The target is adenine phosphoribosyltransferase from the saccharomyceta group of fungi.

Target sequence: MSTSSHPPASKPDPTVNADASQRRLSSSDAAGSAELANLKVNLKSALRQFPDFPSKGILFEDILPIFADASLHQKLVRALELHVSKNYAQKPDVIVGLEARGFLFGPSLALALGAAFVPVRKQGKLPGPTETASYEKEYGQDFFQIQADAIKKGQRVIIVDDIIATGGSAGAAGDLVQRLGGELLGYLFILELDFLKGRDKLNAPVYTLLSGQESKME

Starting nanobody, numbered sequentially along the chain: EVQLVESGGGLVQAGGSLRLSCAASGFLSSNSLLYWYRQAPGKEREWVAAIFPGGKTLYADSVKGRFTISRDNSKNTVYLQMNSLKPEDTAVYYCNVLVYDSSYDAEHYWGQGTQVTVSS

Structure prediction before any mutation:
């Protein structure tokens, strides 16, 4: 969980682990950190790697084996749940998933966190009144949409997708969330294409579960 | 649609230099990955050089120290400066742009090529 302390000494809710309230910088934080570290090792080992794909100098990391194995898929959701519980002082009200691969785990993560799930889709795919944001791709623009009533003013939002690449689509989704009056807490990704520097386009905290934090730093 | 036009090829004597240009139609994002390939008569197309977003460059062993790839985003243009040319460098040179979409799918766009002939 975050490093926050309880401001007043209040009695714990009987449904809440009382050990957390009595152990500042507690062993439950250490246990959760150890569990997350183990989950990352397991998930990382399941990736397939394809050098020089799609072009020279790129290492493609294939995450699809994680979804093809029910145990690994559960571990992915658990790892993201642990990260959110540790690093966000306030729980999200809504998980926003980007079409299409954010839909692979966004709803499951939302259920684990007790949050709603709201999709962001390409233009023309959602019925009713929508808000639209554009973002640049290499040769032109693409458009993302969210239903205009999908997020209520003041709701706390985490945006998810499988991989951050250019950051354009994620940034557009952030704009949509904020335009609806949501409070954007941050972005979660499984992998990151570091050479595209997509995280630099985002104006909220960015977390990448596997590629950018364990393998690239010593 | 992306269209790429190479220019700057020609006939040059061994030891000489050429600068190839590849102009992209429309907007060329600073996030694009840019490549040069070449194909000699009777051979398969081979990779020559790449420039990544942020300026990282890569070169095939056969051209290291002699060729330099660069980009000018304001002109939507990628360049290949070729120095100390050898007859083995004779080939059609192709510009290639790798485009990622938001869902990390990638597409290649190719130019028509420009001929480089290095005489001994």
């Amino acid at each position: 969980m975050s490093t926050s302390s309880h401001p007043p000494a209040s009695k714990p809710d009987p449904t809440v682990n009382a050990d957390a309230s009595q152990r500042r910088l507690s062993s439950s934080d250490a246990a959760g950190s150890a569990e997350l570290a183990n989950l990352k090792v397991n998930l990382k080992s399941a990736l397939r790697q394809f050098p020089d794909f799609p072009s020279k100098g790129i290492l493609f990391e294939d995450i699809l084996p994680i979804f093809a194995d029910a145990s690994l898929h559960q571990k992915l959701v658990r790892a993201l749940e642990l990260h959110v519980s540790k690093n966000y002082a306030q729980k999200p009200d809504v998980i926003v998933g980007l079409e299409a691969r954010g839909f692979l785990f966004g709803p499951s993560l939302a259920l684990a966190l007790g949050a709603a799930f709201v999709p962001v889709r390409k233009q023309g795919k959602l019925p009713g009144p929508t808000e639209t944001a554009s973002y640049e791709k290499e040769y032109g623009q693409d458009f993302f949409q969210i239903q205009a009533d999908a997020i209520k003013k003041g709701q706390r939002v985490i945006i998810v997708d499988d991989i951050i690449a250019t950051g354009g689509s994620a940034g557009a989704a952030g704009d949509l969330v904020q335009r609806l009056g949501g409070e954007l807490l941050g972005y979660l990704f499984i992998l990151e294409l570091d050479f595209l520097k997509g995280r630099d386009k985002l104006n909220a905290p960015v977390y990448t579960l596997l590629s950018g934090q364990e393998s690239k730093m010593e | 649609e992306v269209q790429l036009v190479e220019s700057g090829g020609g006939l040059v004597q061994a030891g000489g230099s050429l600068r190839l240009s590849c102009a992209a139609s429309g907007f060329l994002s600073s996030n694009s990955l840019l490549y040069w390939y070449r194909q000699a008569p009777g051979k398969e197309r081979e990779w020559v050089a790449a420039i990544f977003p942020g300026g990282k460059t890569l070169y095939a062993d056969s051209v290291k120290g002699r060729f330099t790839i660069s980009r000018d985003n304001s002109k939507n243009t990628v360049y290949l400066q070729m120095n100390s040319l050898k007859p083995e460098d004779t080939a059609v040179y192709y510009c290639n742009v790798l485009v990622y979409d938001s869902s990390y799918d990638a597409e290649h766009y190719w130019g028509q090529g420009t001929q480089v002939t290095v005489s001994s």

All structures and binding outcomes here were computed rather than measured, so they may be mistaken.

## Round 1: Tyr100→Phe

With Tyr100→Phe in CDR3, the nanobody ranked about the same as the starting design, which stayed the baseline. The tyrosine lay against a hydrophobic patch formed by the target's Pro54, Ile58, Leu193, Phe195 and Leu196, and phenylalanine covered the same residues. The two differ only by a hydroxyl, which apparently added little in this setting.

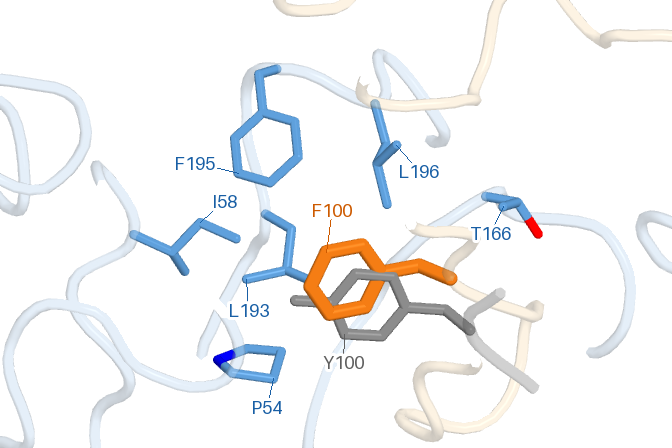
Tyr100→Phe beside the target's Pro54, Ile58, Leu193, Phe195 and Leu196, with the old side chain gray, the new one orange and target residues blue. Only one of the repeated predictions is pictured each time, with dashes for its possible hydrogen bonds; the discussion ignores those that don't recur across predictions.

## Round 2: Ser32→His + Leu98→Glu

Ser32→His in CDR1 and Leu98→Glu in CDR3 were predicted to make binding far weaker, and both were discarded. Ser32 had hydrogen-bonded to the target's Glu138, while Leu98 had rested on the target's Pro54. The variant could not be placed reliably on the target, so its new contacts are unknown. Histidine may have been too bulky, or a charged glutamate may have been a poor partner for the nonpolar proline ring.

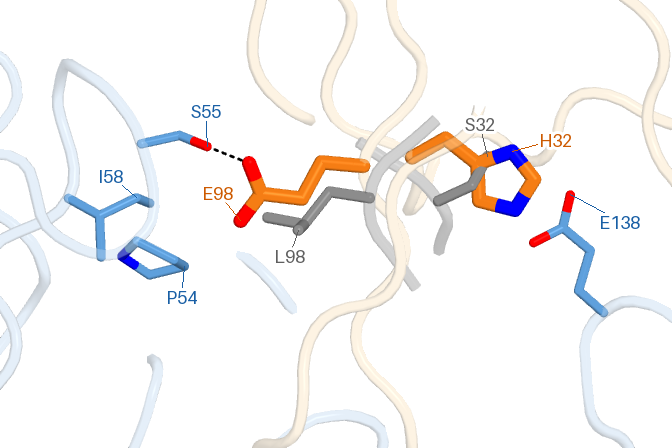
Ser32→His + Leu98→Glu, with the target's Pro54, Ser55, Ile58 and Glu138.

## Round 3: Asn31→Pro + Leu33→Asn

The CDR1 pair Asn31→Pro + Leu33→Asn ranked far worse than the baseline and was dropped. Asn31 had only grazed the target, but Leu33 had sat against Ile58 and Phe195 in its hydrophobic patch. Again, no trustworthy bound structure emerged. Polar asparagine would be a poor substitute on that greasy surface, and proline could have distorted the loop, so either change might have been responsible.

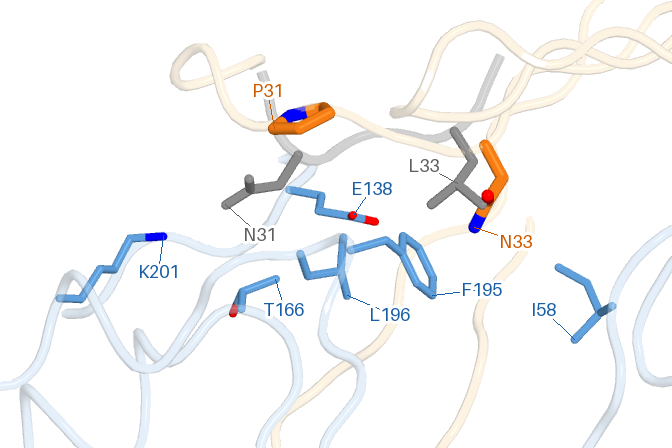
Asn31→Pro + Leu33→Asn, with the target's Ile58, Glu138, Thr166, Phe195, Leu196 and Lys201.

## Round 4: Ser32→Thr + Leu58→Ile

Predicted binding hardly moved with Ser32→Thr in CDR1 and Leu58→Ile in CDR2, so the baseline stood. Threonine lost the serine's hydrogen bonding to the target's Glu138 and found no stable replacement. The binder's residue 58 stayed at the fringe, brushing the target's Gly57 and now also its Lys56. The tie suggests that Ser32's hydrogen bonding was dispensable.

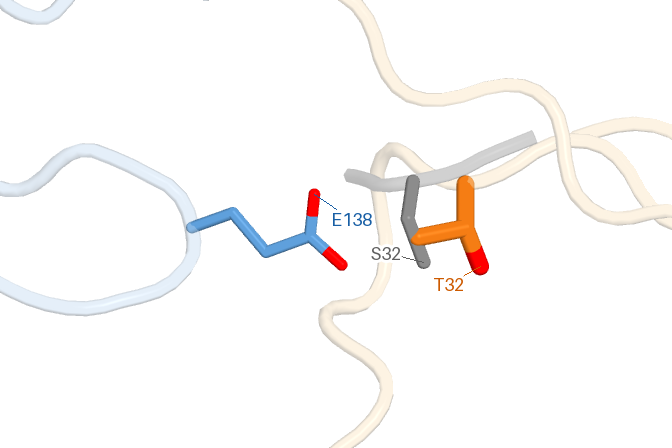
Ser32→Thr beside the target's Glu138.

## Round 5: Val97→Phe + Tyr100→Met

Combining Val97→Phe and Tyr100→Met in CDR3 left the ranking essentially unchanged, and neither was kept. Val97 had scarcely reached the target's Tyr139, whereas phenylalanine pressed against both Glu138 and Tyr139. Methionine retained only Pro54 from the target patch that Tyr100 had covered.

Nearby, the binder's Tyr104 gained hydrogen bonds to the target's Asp62 and Ile63 backbone, while the binder's Ser102 lost its packing on Tyr135 and Ser169. Gains and losses may have cancelled.

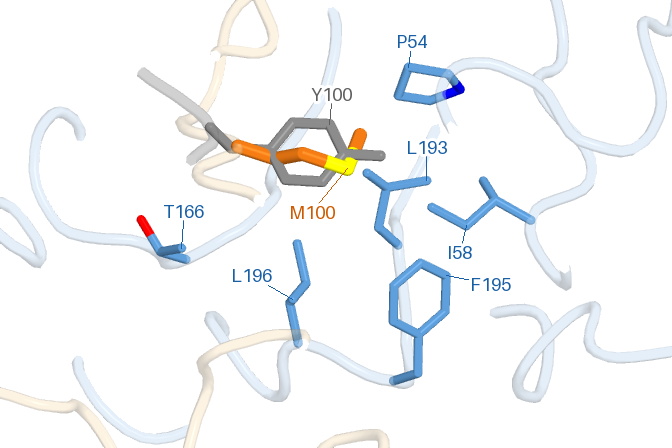
Tyr100→Met, with the target's Pro54, Ile58, Leu193, Phe195 and Leu196.

## Round 6: Val99→Lys

The CDR3 change Val99→Lys was expected to give neither a stronger nor a weaker binder and was set aside. Lysine traded valine's packing against the target's Glu138 and Tyr139 for a salt bridge to Asp142. The binder's Asn31 and Asp101 picked up hydrogen bonds, but its Leu33 and Phe52 lost contact with the target's Ile58, and Leu33 also left Phe195. The new polar interactions seem only to have made up for the lost packing.

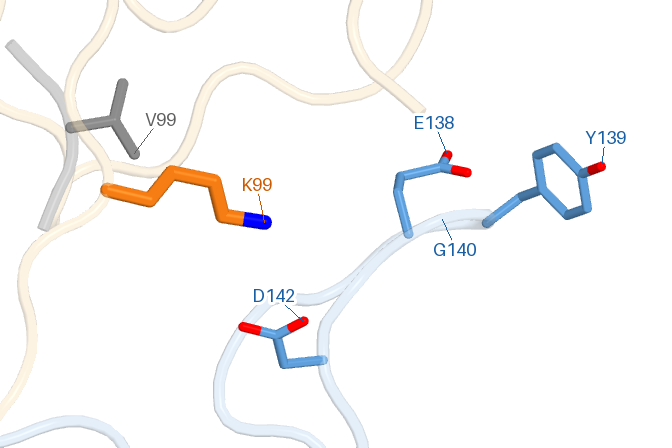
Val99→Lys, with the target's Glu138, Tyr139, Gly140 and Asp142.

## Round 7: Tyr35→Phe + Tyr104→Trp

A design carrying Tyr35→Phe in CDR1 and Tyr104→Trp in CDR3 was predicted to bind more weakly, leaving the baseline in place. Tyr35 had leaned on the target's Ser55 and Lys56 and hydrogen-bonded to the backbone of that lysine. Phenylalanine, lacking the hydroxyl, kept only the Ser55 contact.

Tyr104 had touched the target's Phe60, Ile163 and Leu193. The larger tryptophan held on to Phe60 but otherwise lay against the target's Ile63, Leu64, Arg101 and Leu104. The missing hydrogen bond is a plausible cause, though the bulkier ring could also have contributed.

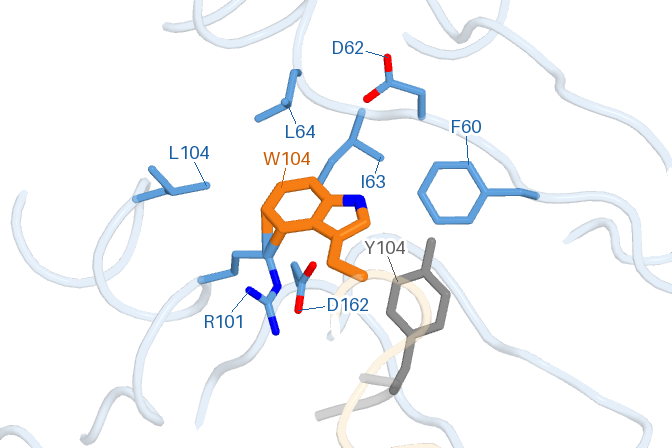
Tyr104→Trp, with the old binder laid onto the new pose near the target's Phe60, Ile63, Leu64, Arg101 and Leu104.

## Round 8: Val99→Thr + Asp101→Glu

Val99→Thr + Asp101→Glu, both in CDR3, ranked better and became the new baseline. Threonine, similar in shape to valine, preserved the packing against the target's Glu138 and Tyr139. Asp101 had only skimmed the target's Ala165, but the longer glutamate reached Tyr135 and hydrogen-bonded to Thr166 and Ser169, while its backbone bonded to Glu138.

The binder's Gln3, Leu4 and Ala24 also met the target's Tyr139. On the other side of the ledger, Glu101 sat near the like-charged Glu138, and the binder's Phe52 and Tyr100 slipped off the target's Phe195. Glutamate's extra reach may explain the gain, but neither change was tested alone.

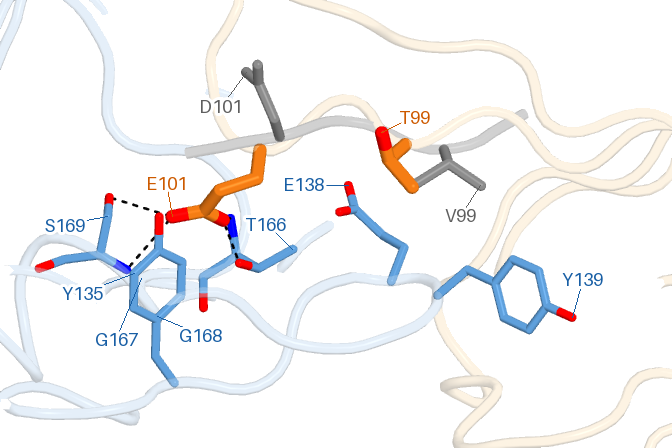
Val99→Thr + Asp101→Glu, with the target's Tyr135, Glu138, Tyr139, Thr166 and Ser169.

## Round 9: Phe27→Val + Tyr35→Asp

With Phe27→Val + Tyr35→Asp in CDR1, the design was expected to be a weaker binder and was not adopted. In the baseline, Phe27 packed against the target's Glu136 and shared a backbone hydrogen bond with Gly140, whereas the smaller valine made only glancing contact with that loop. Aspartate at 35 hydrogen-bonded to the target's Ser55 but gave up the ring's packing and the bond to the target's Lys56 backbone. Losing these aromatic side chains probably outweighed the contact that the binder's Phe52 and Tyr100 regained with Phe195.

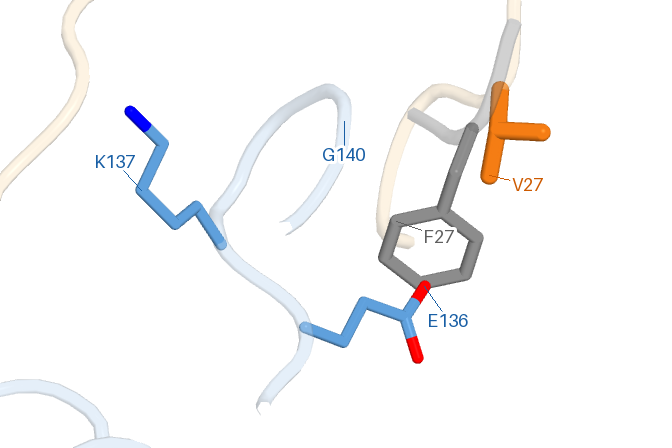
Phe27→Val, with the target's Glu136, Lys137 and Gly140.

## Round 10: Tyr100→Phe + Ser103→Ala

Tighter binding was predicted for Tyr100→Phe + Ser103→Ala in CDR3, and both were carried forward. Tyr100 had been touching the target's Pro54, Ile58, Phe60 and Leu193, with a backbone hydrogen bond to Glu138. Phenylalanine gave up Phe60 and that bond but recovered Phe195 and Leu196. Alanine shed the serine's hydrogen bonds to the target's Arg101 and Asp162, kept its contact with Ile163 and added Leu193.

The binder's Phe52 also returned to the target's Phe195, although Gln3, Leu4 and Ala24 left Tyr139. A more nonpolar loop likely suited this hydrophobic surface. Since Tyr100→Phe alone was neutral in round 1, the gain may have depended on Ala103 or on the round 8 changes.

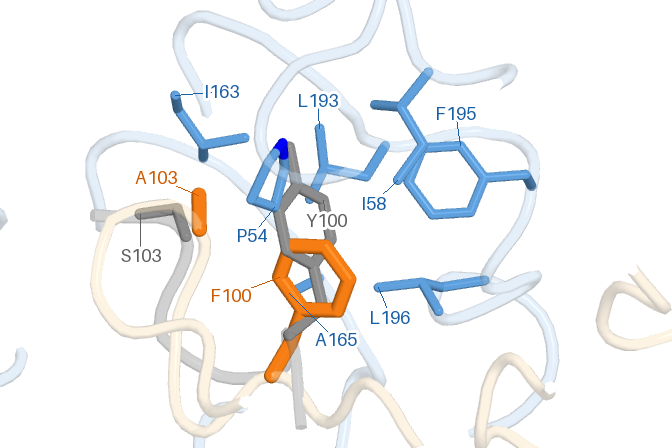
Tyr100→Phe + Ser103→Ala, with the target's Pro54, Ile58, Ile163, Leu193, Phe195 and Leu196.

## Round 11: Glu107→Arg

On its own, the CDR3 change Glu107→Arg ranked better and joined the baseline. Glutamate had made no lasting contact with the target, and arginine merely came near the target's Lys137, a like charge that should repel it. The contacts do not explain this result. One possibility is that a more positive loop better suited a neighborhood containing the target's acidic Glu136, Glu138 and Asp142.

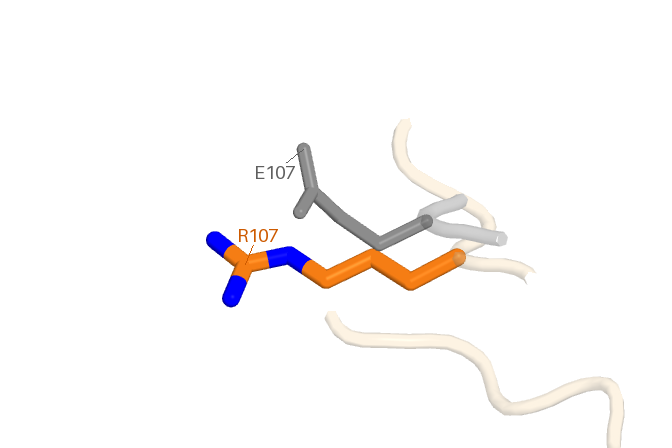
Glu107→Arg, with no target residue close enough to be drawn.

## Round 12: Lys56→Asn + Ala103→Ser

Lys56→Asn in CDR2, together with Ala103→Ser in CDR3, was expected to make a much weaker binder, so neither was retained. The binder's Lys56 had lain against the target's Met217, a contact the shorter asparagine lost. Serine at 103 left the target's Ile163 and Leu193 and just brushed Ala165.

The binder's Ser102 also lost its hydrogen bond to the target's Arg101, and Tyr104 lost packing against Asp62 and Leu64. This fits a preference for a nonpolar residue at 103, though the lysine's removal may share the blame.

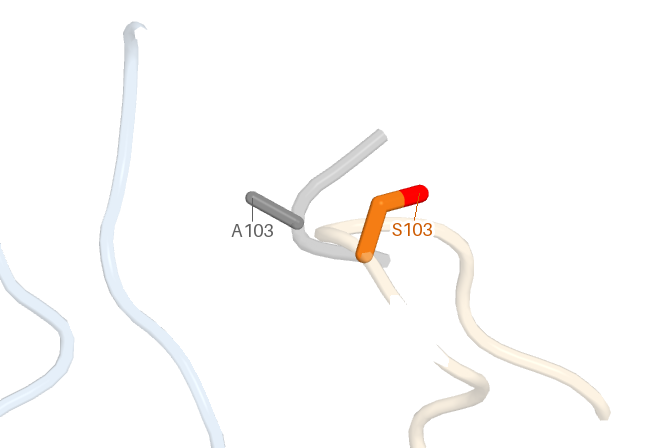
Ala103→Ser, with the old binder laid onto the new pose and no target residue close enough to be drawn.

## Round 13: Phe52→Pro + Phe100→Leu

The ranking fell sharply with Phe52→Pro in CDR2 and Phe100→Leu in CDR3, and the baseline was kept. Phe52 had spanned the target's Gly57, Ile58, Phe195 and Met217, but proline reached only Gly57 and Met217. Leucine at 100 held Phe195 and Leu196 while losing Pro54, Ile58 and Leu193.

Both rings had thus been removed from the same hydrophobic patch, and a new contact between the binder's Pro53 and the target's Ile58 apparently could not compensate. Methionine at 100 had been tolerated in round 5, albeit alongside another change, so the loss cannot be pinned on that position alone.

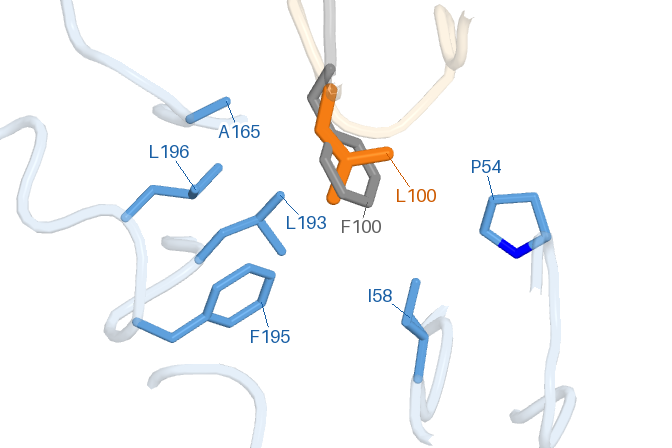
Phe100→Leu, with the target's Pro54, Ile58, Leu193, Phe195 and Leu196.

## Round 14: Tyr35→Gln + Phe100→Tyr

Pairing Tyr35→Gln in CDR1 with Phe100→Tyr in CDR3 weakened predicted binding, and the pair was rejected. Like aspartate before it, glutamine hydrogen-bonded to the target's Ser55 but lost the ring's packing and the bond to the target's Lys56 backbone. Tyrosine at 100 kept most of phenylalanine's contacts but missed Ile58, and the binder's Ala103 came away from the target's Leu193. Every replacement of Tyr35 had now accompanied a worse ranking, which suggests that both its ring and its hydroxyl mattered, although it was never changed alone.

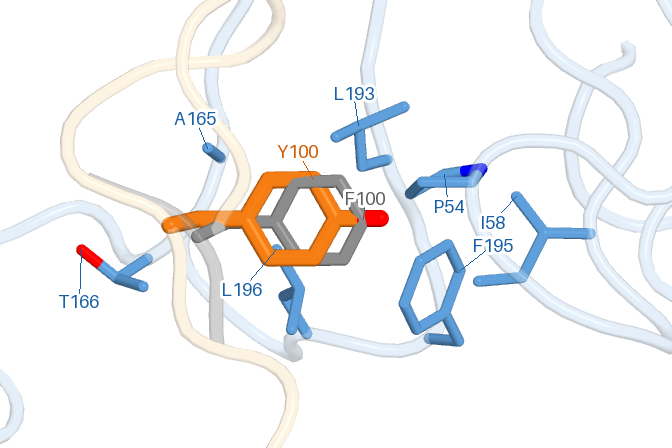
Phe100→Tyr, with the target's Pro54, Ile58, Leu193, Phe195 and Leu196.

## Round 15: Leu58→Val + Leu98→Gly

Leu58→Val in CDR2 plus Leu98→Gly in CDR3 ranked worse and did not replace the baseline. The binder's Leu58 had been marginal, and valine made no consistent contact. Glycine removed the side chain that had rested on the target's Pro54 and only grazed Glu138.

The binder's Leu33 also lost the target's Ile58 and Phe195, and Tyr35 lost Ser55, despite new contacts elsewhere with Tyr139 and Leu196. Leu98 may have helped hold this part of the interface together, a reading consistent with round 2.

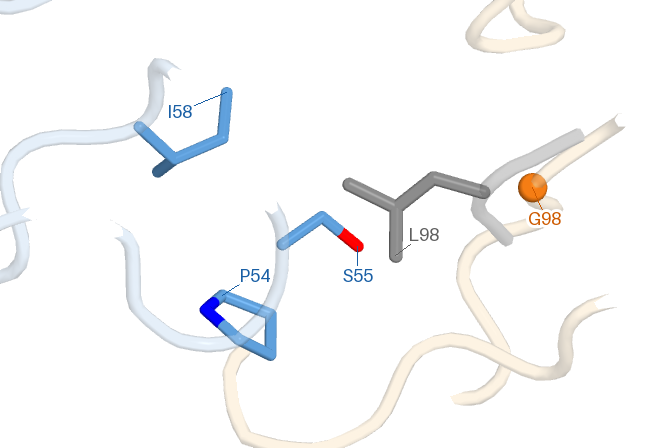
Leu98→Gly, with the target's Pro54, Ser55 and Ile58.

## The resulting design

The best design was the round 11 baseline, carrying Val99→Thr + Tyr100→Phe + Asp101→Glu + Ser103→Ala + Glu107→Arg, all in CDR3. It ranked far better than the start, and its interface was predicted with confidence.

Final sequence: EVQLVESGGGLVQAGGSLRLSCAASGFLSSNSLLYWYRQAPGKEREWVAAIFPGGKTLYADSVKGRFTISRDNSKNTVYLQMNSLKPEDTAVYYCNVLTFESAYDARHYWGQGTQVTVSS

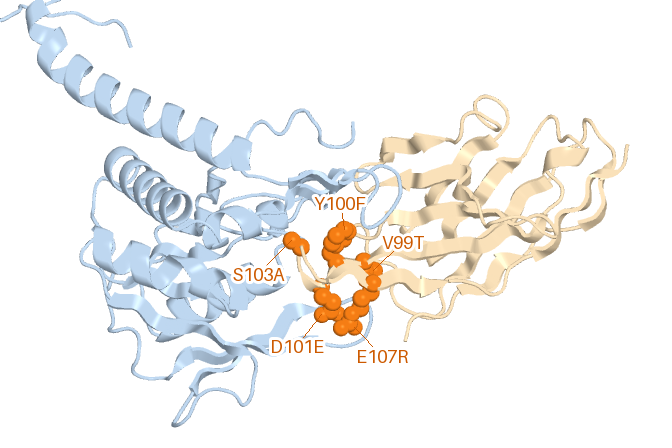
The whole final complex, with the target pale blue, the binder pale orange and the side chains that differ from the start as orange spheres.

## What this target wants

Above all, the predictions favored covering the target's Pro54, Ile58, Leu193, Phe195 and Leu196 with nonpolar side chains. The binder did this with aromatic rings at 52 and 100, leucines at 33 and 98, and a small alanine at 103 that also met the target's Ile163.

Tyrosines were favored where packing and hydrogen bonding came together. The binder's Tyr35 bonded to the backbone of the target's Lys56, and in the final model Tyr104 lay against Phe60 and Leu64 while bonding to Asp62 and the Ile63 backbone. The best design also had threonine at 99 against the target's Glu138, and glutamate at 101, which ended up in a salt bridge with Lys137. Arginine was preferred to glutamate at 107, for no clear structural reason.

The predictions argued against replacing Tyr35, shrinking both rings over the hydrophobic patch, or putting polar residues at 33, 98 or 103, though these warnings all came from paired changes. An added salt bridge or hydrogen bond brought no predicted gain when it displaced good packing.